Substitutions in a minibinder against 7,8-dihydroneopterin aldolase

The target is 7,8-dihydroneopterin aldolase from Gammaproteobacteria.

Target sequence: MLGAMDTVLIEGLQVDAIIGVYEFEKGYQQRLFVDIELGCDISGAAREDNLDLTLNYAAVSERLREYAAASRFQLIETLAERFSELLQKEFGAPWLRLTIRKPGAVAEARSVGVRIERGARKSD

Starting binder, 73 residues: GLEEIRRRIAKFSPKDKELLRRFSAFASRFDGLSPSELIEIFDSNAEGWTEEQKKVYRVLKLILEELARREAQ

The two are predicted to dock like this:
């Protein structure tokens, strides 16, 4: 019996969103980068070579890009929380960790961002 | 020129200096756009900005215009 939880990874996903507190930001989509880890069990899909038995990272990616493109939040924290809710609700991930990065927001930093973790990371 | 730009910035309140810094950081996120292209994009929406943002943008625009002039040489 395996006690470990597998993960599906999406790294560096580009999303475009209207985001920020200033009026000059609200007329333009800004590019953000998202890293996502989704807890799952990939063994069944791997055994049967069956896409329907694993998390569909292409579908996840498209859904997040679509959601972000329609969003107008002030805070990247809010966007991160809504991404997590969407992933849990629509894709059923029992655990996730995601990071949203906003490059160039602080001149001296490569990027700034938030990282959140939701759900049960491993089975008891 | 740079002297005029520095003089205007020196007269900004701390709030205006912070706003300039935030606006400049925002402008830098538009990869691949020339200073002239940034001016076009920002001018097209500036009517909807607050008076404080417009004031700060006038200085940012002077900076972008100086950069555009140097690229043309």
């Amino acid at each position: 019996m395996l006690g470990a939880m597998d993960t599906v990874l999406i790294e560096g996903l580009q999303v475009d969103a209207i985001i920020g507190v200033y009026e000059f930001e609200k007329g333009y989509q800004q590019r953000l980068f998202v890293d996502i880890e989704l807890g799952c069990d990939i063994s069944g899909a791997a055994r049967e070579d069956n896409l329907d038995l694993t998390l569909n990272y292409a579908a996840v990616s498209e859904r997040l890009r679509e959601y972000a493109a329609a969003s107008r939040f002030q805070l990247i924290e809010t966007l991160a929380e809504r991404f997590s809710e969407l992933l849990q609700k629509e894709f059923g991930a029992p655990w996730l960790r995601l990071t949203i990065r906003k490059p160039g927001a602080v001149a001296e930093a490569r990027s700034v961002g938030v990282r959140i973790e939701r759900g049960a990371r491993k089975s008891d | 020129g740079l002297e005029e730009i520095r003089r205007r910035i020196a007269k900004f309140s701390p709030k205006d200096k912070e706003l300039l810094r935030r606006f400049s950081a925002f402008a830098s996120r538009f990869d691949g756009l020339s200073p002239s292209e940034l001016i076009e994009i920002f001018d097209s929406n500036a009517e909807g900005w607050t008076e404080e943002q417009k004031k700060v943008y006038r200085v940012l625009k002077l900076i972008l215009e100086e950069l555009a002039r140097r690229e043309a040489q």

None of these binders has been made or tested, so all structures and binding effects are computed predictions.

Round 1. Should the binder substitution Q53E be carried forward?

Prediction: Yes; it seems to boost binding. Q53, in the binder's fourth helix, rests against target E23 and F24. Glutamate keeps both contacts and adds a hydrogen bond to the backbone of E23, while binder L19 loses touch with target F24. A carboxylate is a good acceptor for a backbone NH, which may explain the gain despite the acidic neighbor. Q53E joins the baseline, the best design so far, on which each new substitution is made and judged.

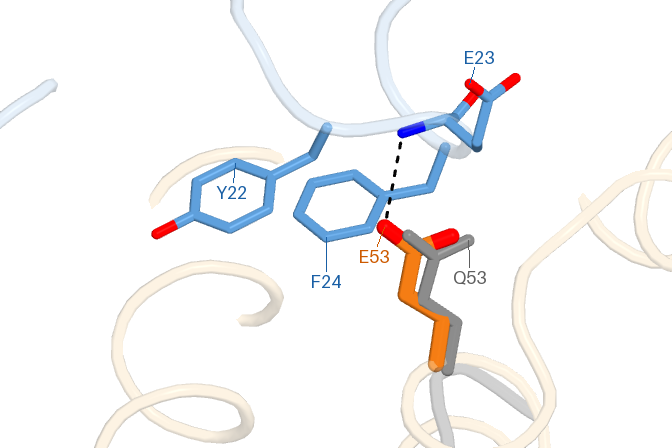
Q53E beside target Y22, E23 and F24, with the old side chain gray, the new one orange and target residues blue. The close-ups each come from a single predicted structure, whose polar contacts are dashed; the description keeps to bonds found in a majority of the models.

Round 2. What is the effect of F26W on binding?

Prediction: Negative, and strongly so. F26, in the binder's second helix, nestles among target F24, E25, Y28 and Q30. With tryptophan there is no reliable modelled arrangement, so new contacts cannot be described. The larger double ring plausibly does not fit the space that phenylalanine fills. F26 stays.

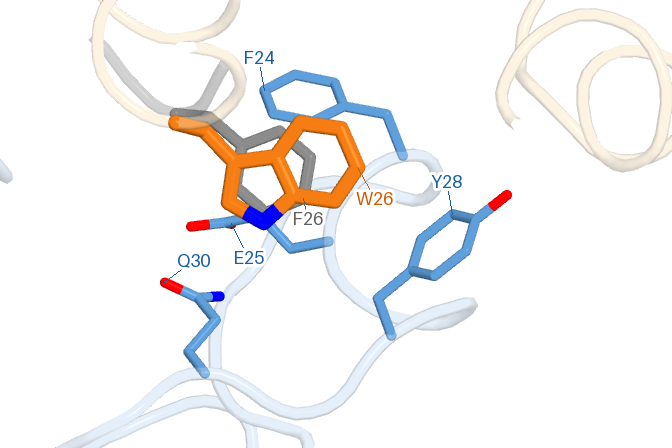
F26W with target F24, E25, Y28 and Q30.

Round 3. With W49Y, would the binder hold the target more firmly?

Prediction: No, less firmly. W49 lies in a binder loop and leans on target E23 and F24. Tyrosine reaches the same residues, but binder F26 and F42 both lose contact with target Y28. This suggests that the broad tryptophan ring helps seat the other aromatic side chains against the target. The baseline keeps W49.

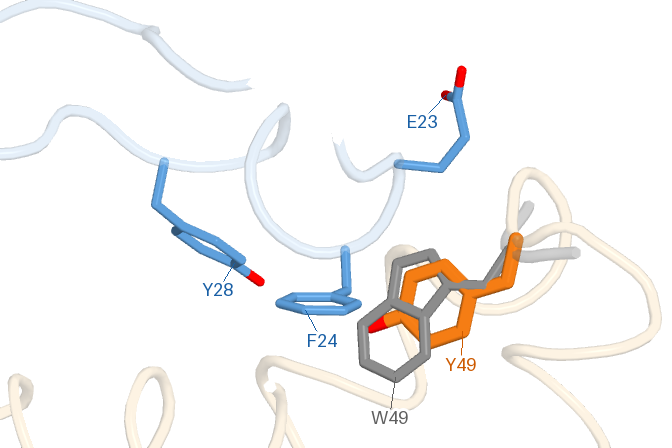
W49Y with target E23, F24 and Y28.

Round 4. What happens to binding when the binder carries R29Y?

Prediction: Binding probably deteriorates. From the second helix, binder R29 hydrogen-bonds to target Q30 and the backbones of R31 and P103, and lies along K102 and P103. Tyrosine touches Q30 and P103 and keeps the bond to P103, but gives up the other bonds and the K102 contact. Binder L19 regains target F24. A rigid, bulky ring may adapt to this site less well than flexible arginine, and it is not adopted.

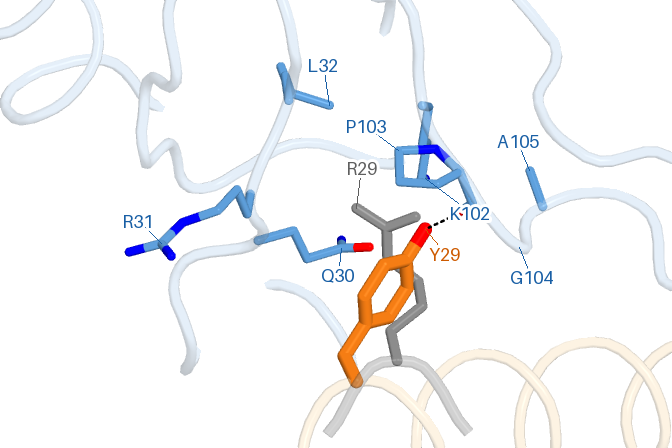
R29Y with target Q30, R31, K102 and P103 and their neighbors.

Round 5. Does I41Y hurt or help binding?

Prediction: Neither. I41, in the binder's third helix, lies against target Y28 and hydrogen-bonds to it through its own backbone. Tyrosine preserves both interactions. A main-chain bond needs no particular side chain, and the added ring apparently offers no net benefit, so the baseline is unchanged.

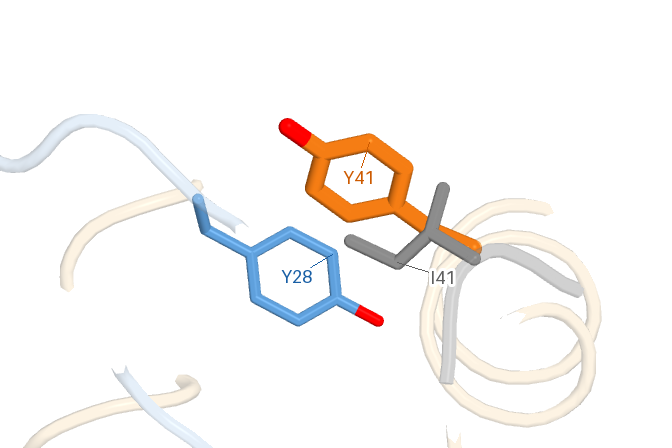
I41Y beside target Y28.

Round 6. Is binding worse or better with I41M?

Prediction: Better. Like isoleucine, methionine presses on target Y28 and keeps the backbone hydrogen bond. Its unbranched, flexible chain may settle more comfortably against the ring, but the contacts do not explain the gain. The other change, binder R29 coming close to the likewise positive target K102, would ordinarily be unfavorable. I41M joins Q53E in the baseline.

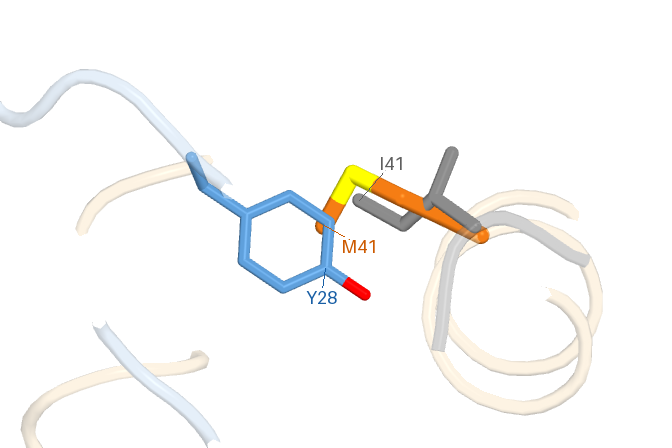
I41M beside target Y28.

Round 7. Should N45G be carried forward?

Prediction: It is optional; binding seems unaffected. N45, in the binder's third helix, both touches and hydrogen-bonds to target Y28, whereas glycine only grazes it. The bond may be worth little overall, as often happens when polar groups could bond to water instead. The baseline retains N45.

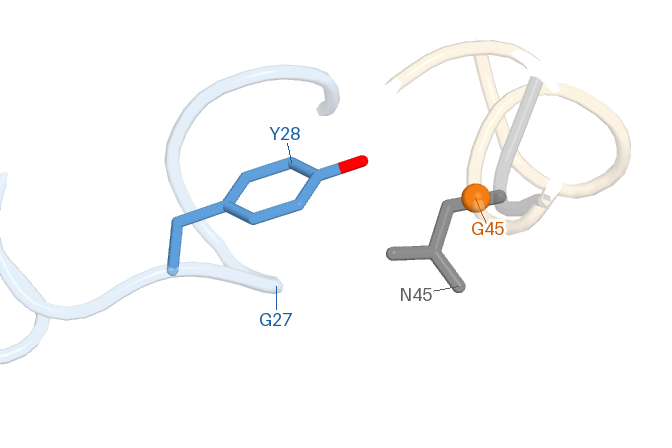
N45G with target G27 and Y28.

Round 8. What is the effect of R29S on binding?

Prediction: Neutral. Serine gives up arginine's hydrogen bonds to target Q30 and P103 and only brushes P103 and G104, but it removes the positive charge near target K102. Binder A25 now meets target G104 and A107, and binder F26 forms a backbone-to-backbone hydrogen bond with G104. Losses and gains appear to cancel, and the substitution is not kept.

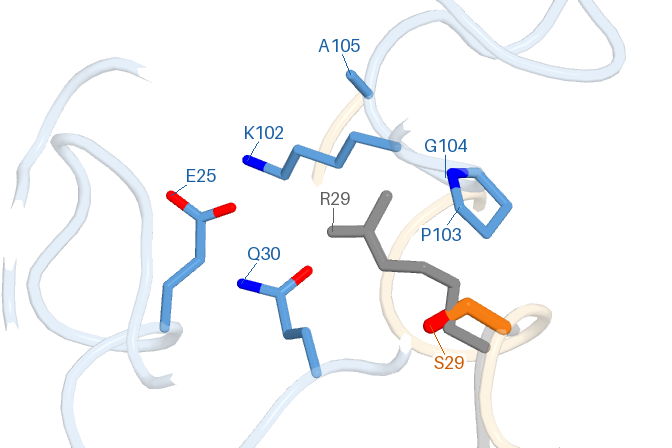
R29S with target Q30, K102, P103 and G104 and their neighbors.

Round 9. Would A25T give the binder a firmer hold on the target?

Prediction: No, about as firm as before. A25, in the binder's second helix, scarcely reaches target G104 and A105. Threonine makes fuller contact with both, but perhaps the gain is offset because a beta-branched residue suits a helix less well than alanine. A25 stays.

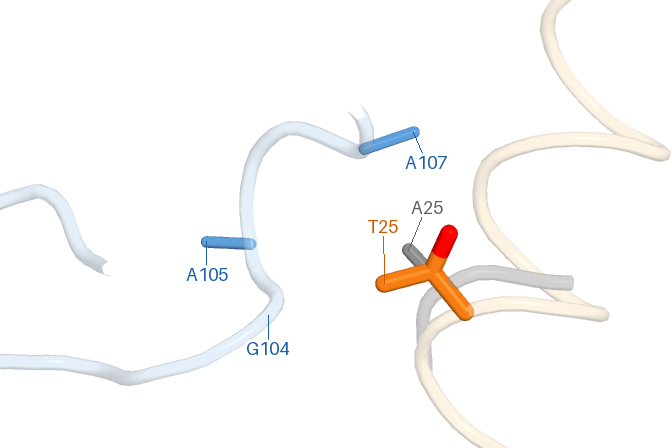
A25T with target G104, A105 and A107.

Round 10. What becomes of binding when the binder carries R22V?

Prediction: It probably stays level. Binder R22, also in the second helix, lies against target Y22 and hydrogen-bonds to it. Valine merely skims target Y22, F24, G104, A105 and A107. Binder R29 also parts from target K102, losing both a contact and a possible repulsion. The arginine at position 22 seems dispensable, though it remains in the baseline.

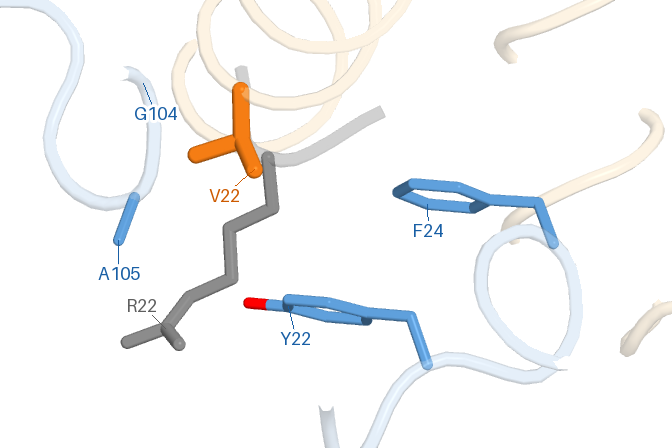
R22V with target Y22, F24, G104 and A105.

Round 11. Does N45L help or hurt binding?

Prediction: It hurts. Leucine trades asparagine's hydrogen bond to target Y28 for nonpolar contact with G27 and Y28. Elsewhere, binder L19 touches target F24, and the charge of binder R29 is no longer close to target K102. Since glycine loses the same bond without penalty, the likelier problem is leucine's greasy bulk beside the target loop. N45 stays.

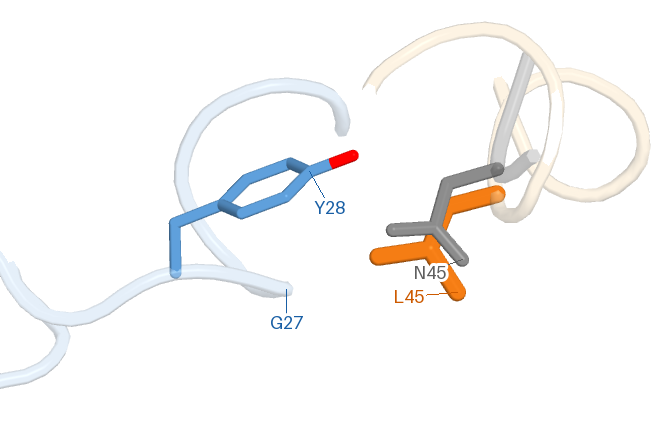
N45L with target G27 and Y28.

Round 12. Is binding better or worse with E53R?

Prediction: Far worse. Binder E53 hydrogen-bonds to the backbone of target E23 and rests on E23 and F24. The arginine variant cannot be placed with confidence, so any reason is an inference. Arginine is longer and cannot accept a hydrogen bond through its side chain, as both glutamate and glutamine can. The baseline keeps E53.

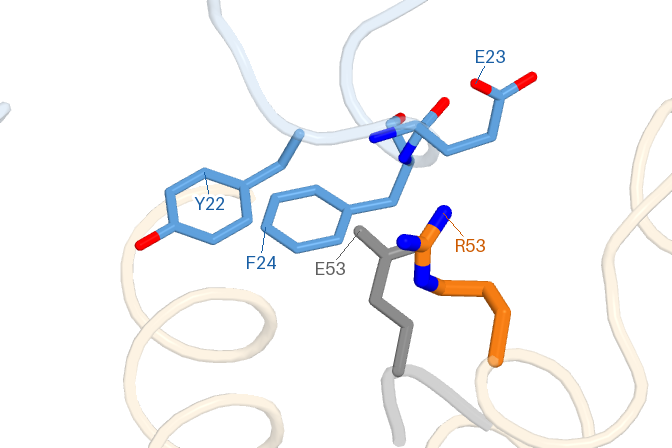
E53R with target Y22, E23 and F24.

Round 13. Should R22M go into the baseline?

Prediction: It is optional; binding appears unchanged. Methionine keeps arginine's contact with target Y22 but drops the hydrogen bond and the positive charge. As with valine, losing those polar features seems to cost little. The baseline stays as it is.

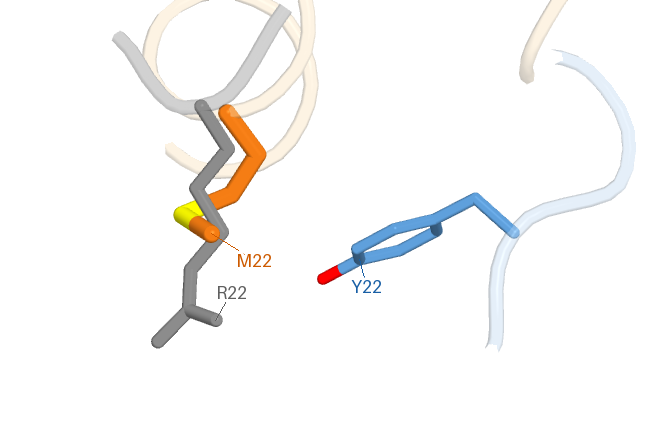
R22M beside target Y22.

Round 14. What is the effect of R22A on binding?

Prediction: Neutral. Alanine cannot make arginine's hydrogen bond, yet it still touches target Y22. With valine, methionine and alanine all faring about as well as arginine, side-chain length appears to matter little at binder position 22. R22 is retained.

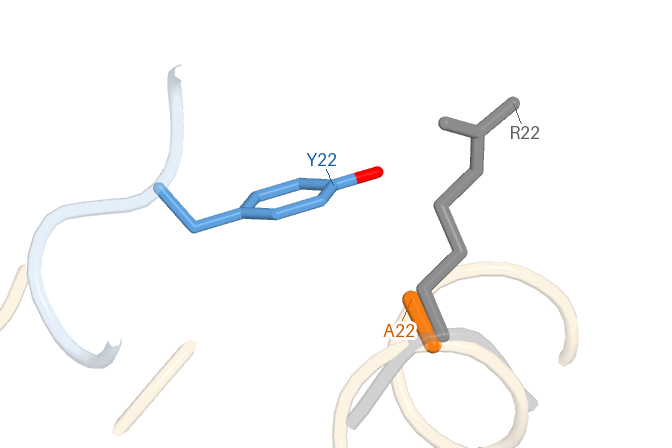
R22A beside target Y22.

Round 15. With F30T, would the binder grip the target more firmly?

Prediction: No, much less firmly. F30, in the loop after the binder's second helix, sits against target Y28. Threonine makes no lasting contact with the target, and a new contact between binder R29 and target G104 does not compensate. A small polar side chain probably leaves bare the part of Y28 that the phenyl ring covers. F30 stays.

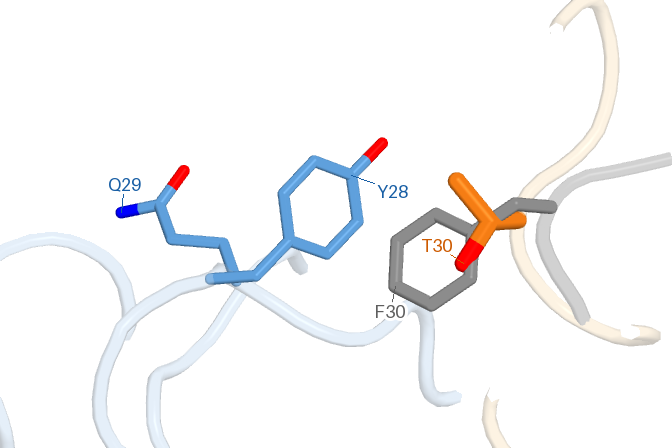
F30T with target Y28 and Q29.

Round 16. What happens to binding when the binder carries M41S?

Prediction: It probably holds steady. Serine keeps the backbone hydrogen bond to target Y28 and replaces methionine's packing with a side-chain hydrogen bond to the same residue. Tyrosine offers both a ring and a hydroxyl, so a polar interaction may stand in for a nonpolar one here. The baseline keeps M41.

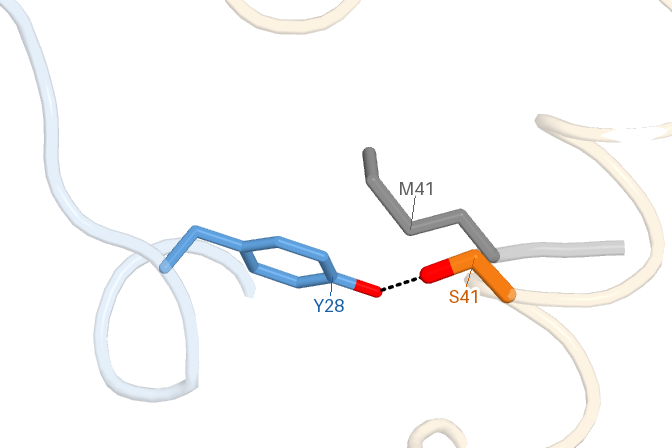
M41S beside target Y28.

Round 17. Does R29T hurt or help binding?

Prediction: It helps. Threonine loses arginine's hydrogen bonds to target Q30 and P103, but stays against P103 and removes the like charge near K102. Binder A25 gains contact with target G104 and A107. Serine brings similar changes without a net gain but hardly reaches P103, so threonine's extra methyl group may make the difference. R29T enters the baseline.

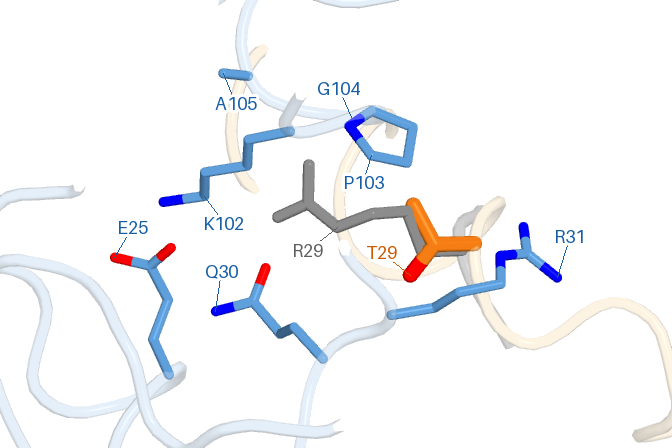
R29T with target Q30, K102, P103 and G104 and their neighbors.

Which design is best overall? The one combining Q53E, I41M and R29T is predicted to bind far better than the start, and its interface is modelled with confidence. In it, binder R21 also forms a salt bridge with target E108, while binder R22 touches target A105 and lies near the like charge of K102. No round isolates these contacts.

Final binder: GLEEIRRRIAKFSPKDKELLRRFSAFASTFDGLSPSELIEMFDSNAEGWTEEEKKVYRVLKLILEELARREAQ

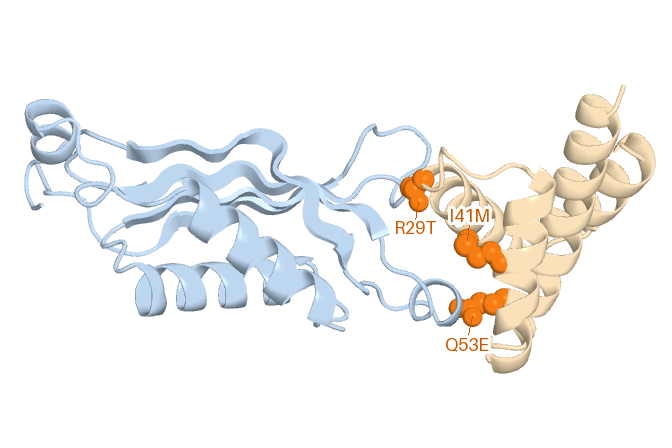
The whole final complex, with the target pale blue, the binder pale orange and the side chains that differ from the start as orange spheres.

What does this target want from a binder? The predictions favor aromatic side chains around target F24 and Y28: phenylalanine at binder positions 26 and 30, and tryptophan at 49. Binder F23 and F42 also line this patch, though neither is varied. Around that core they favor glutamate at 53 to bond with the backbone of target E23, compact threonine at 29 against target P103, and methionine at 41 beside target Y28, where serine does about as well.

Binder positions 22 and 25 tolerate the substitutions tried, and 45 accepts asparagine or glycine, so a contact gained or lost need not change predicted binding. The predictions weigh most heavily against a larger ring at 26, a small polar residue at 30 and arginine at 53, and they also disfavor tyrosine at 29 or 49 and leucine at 45.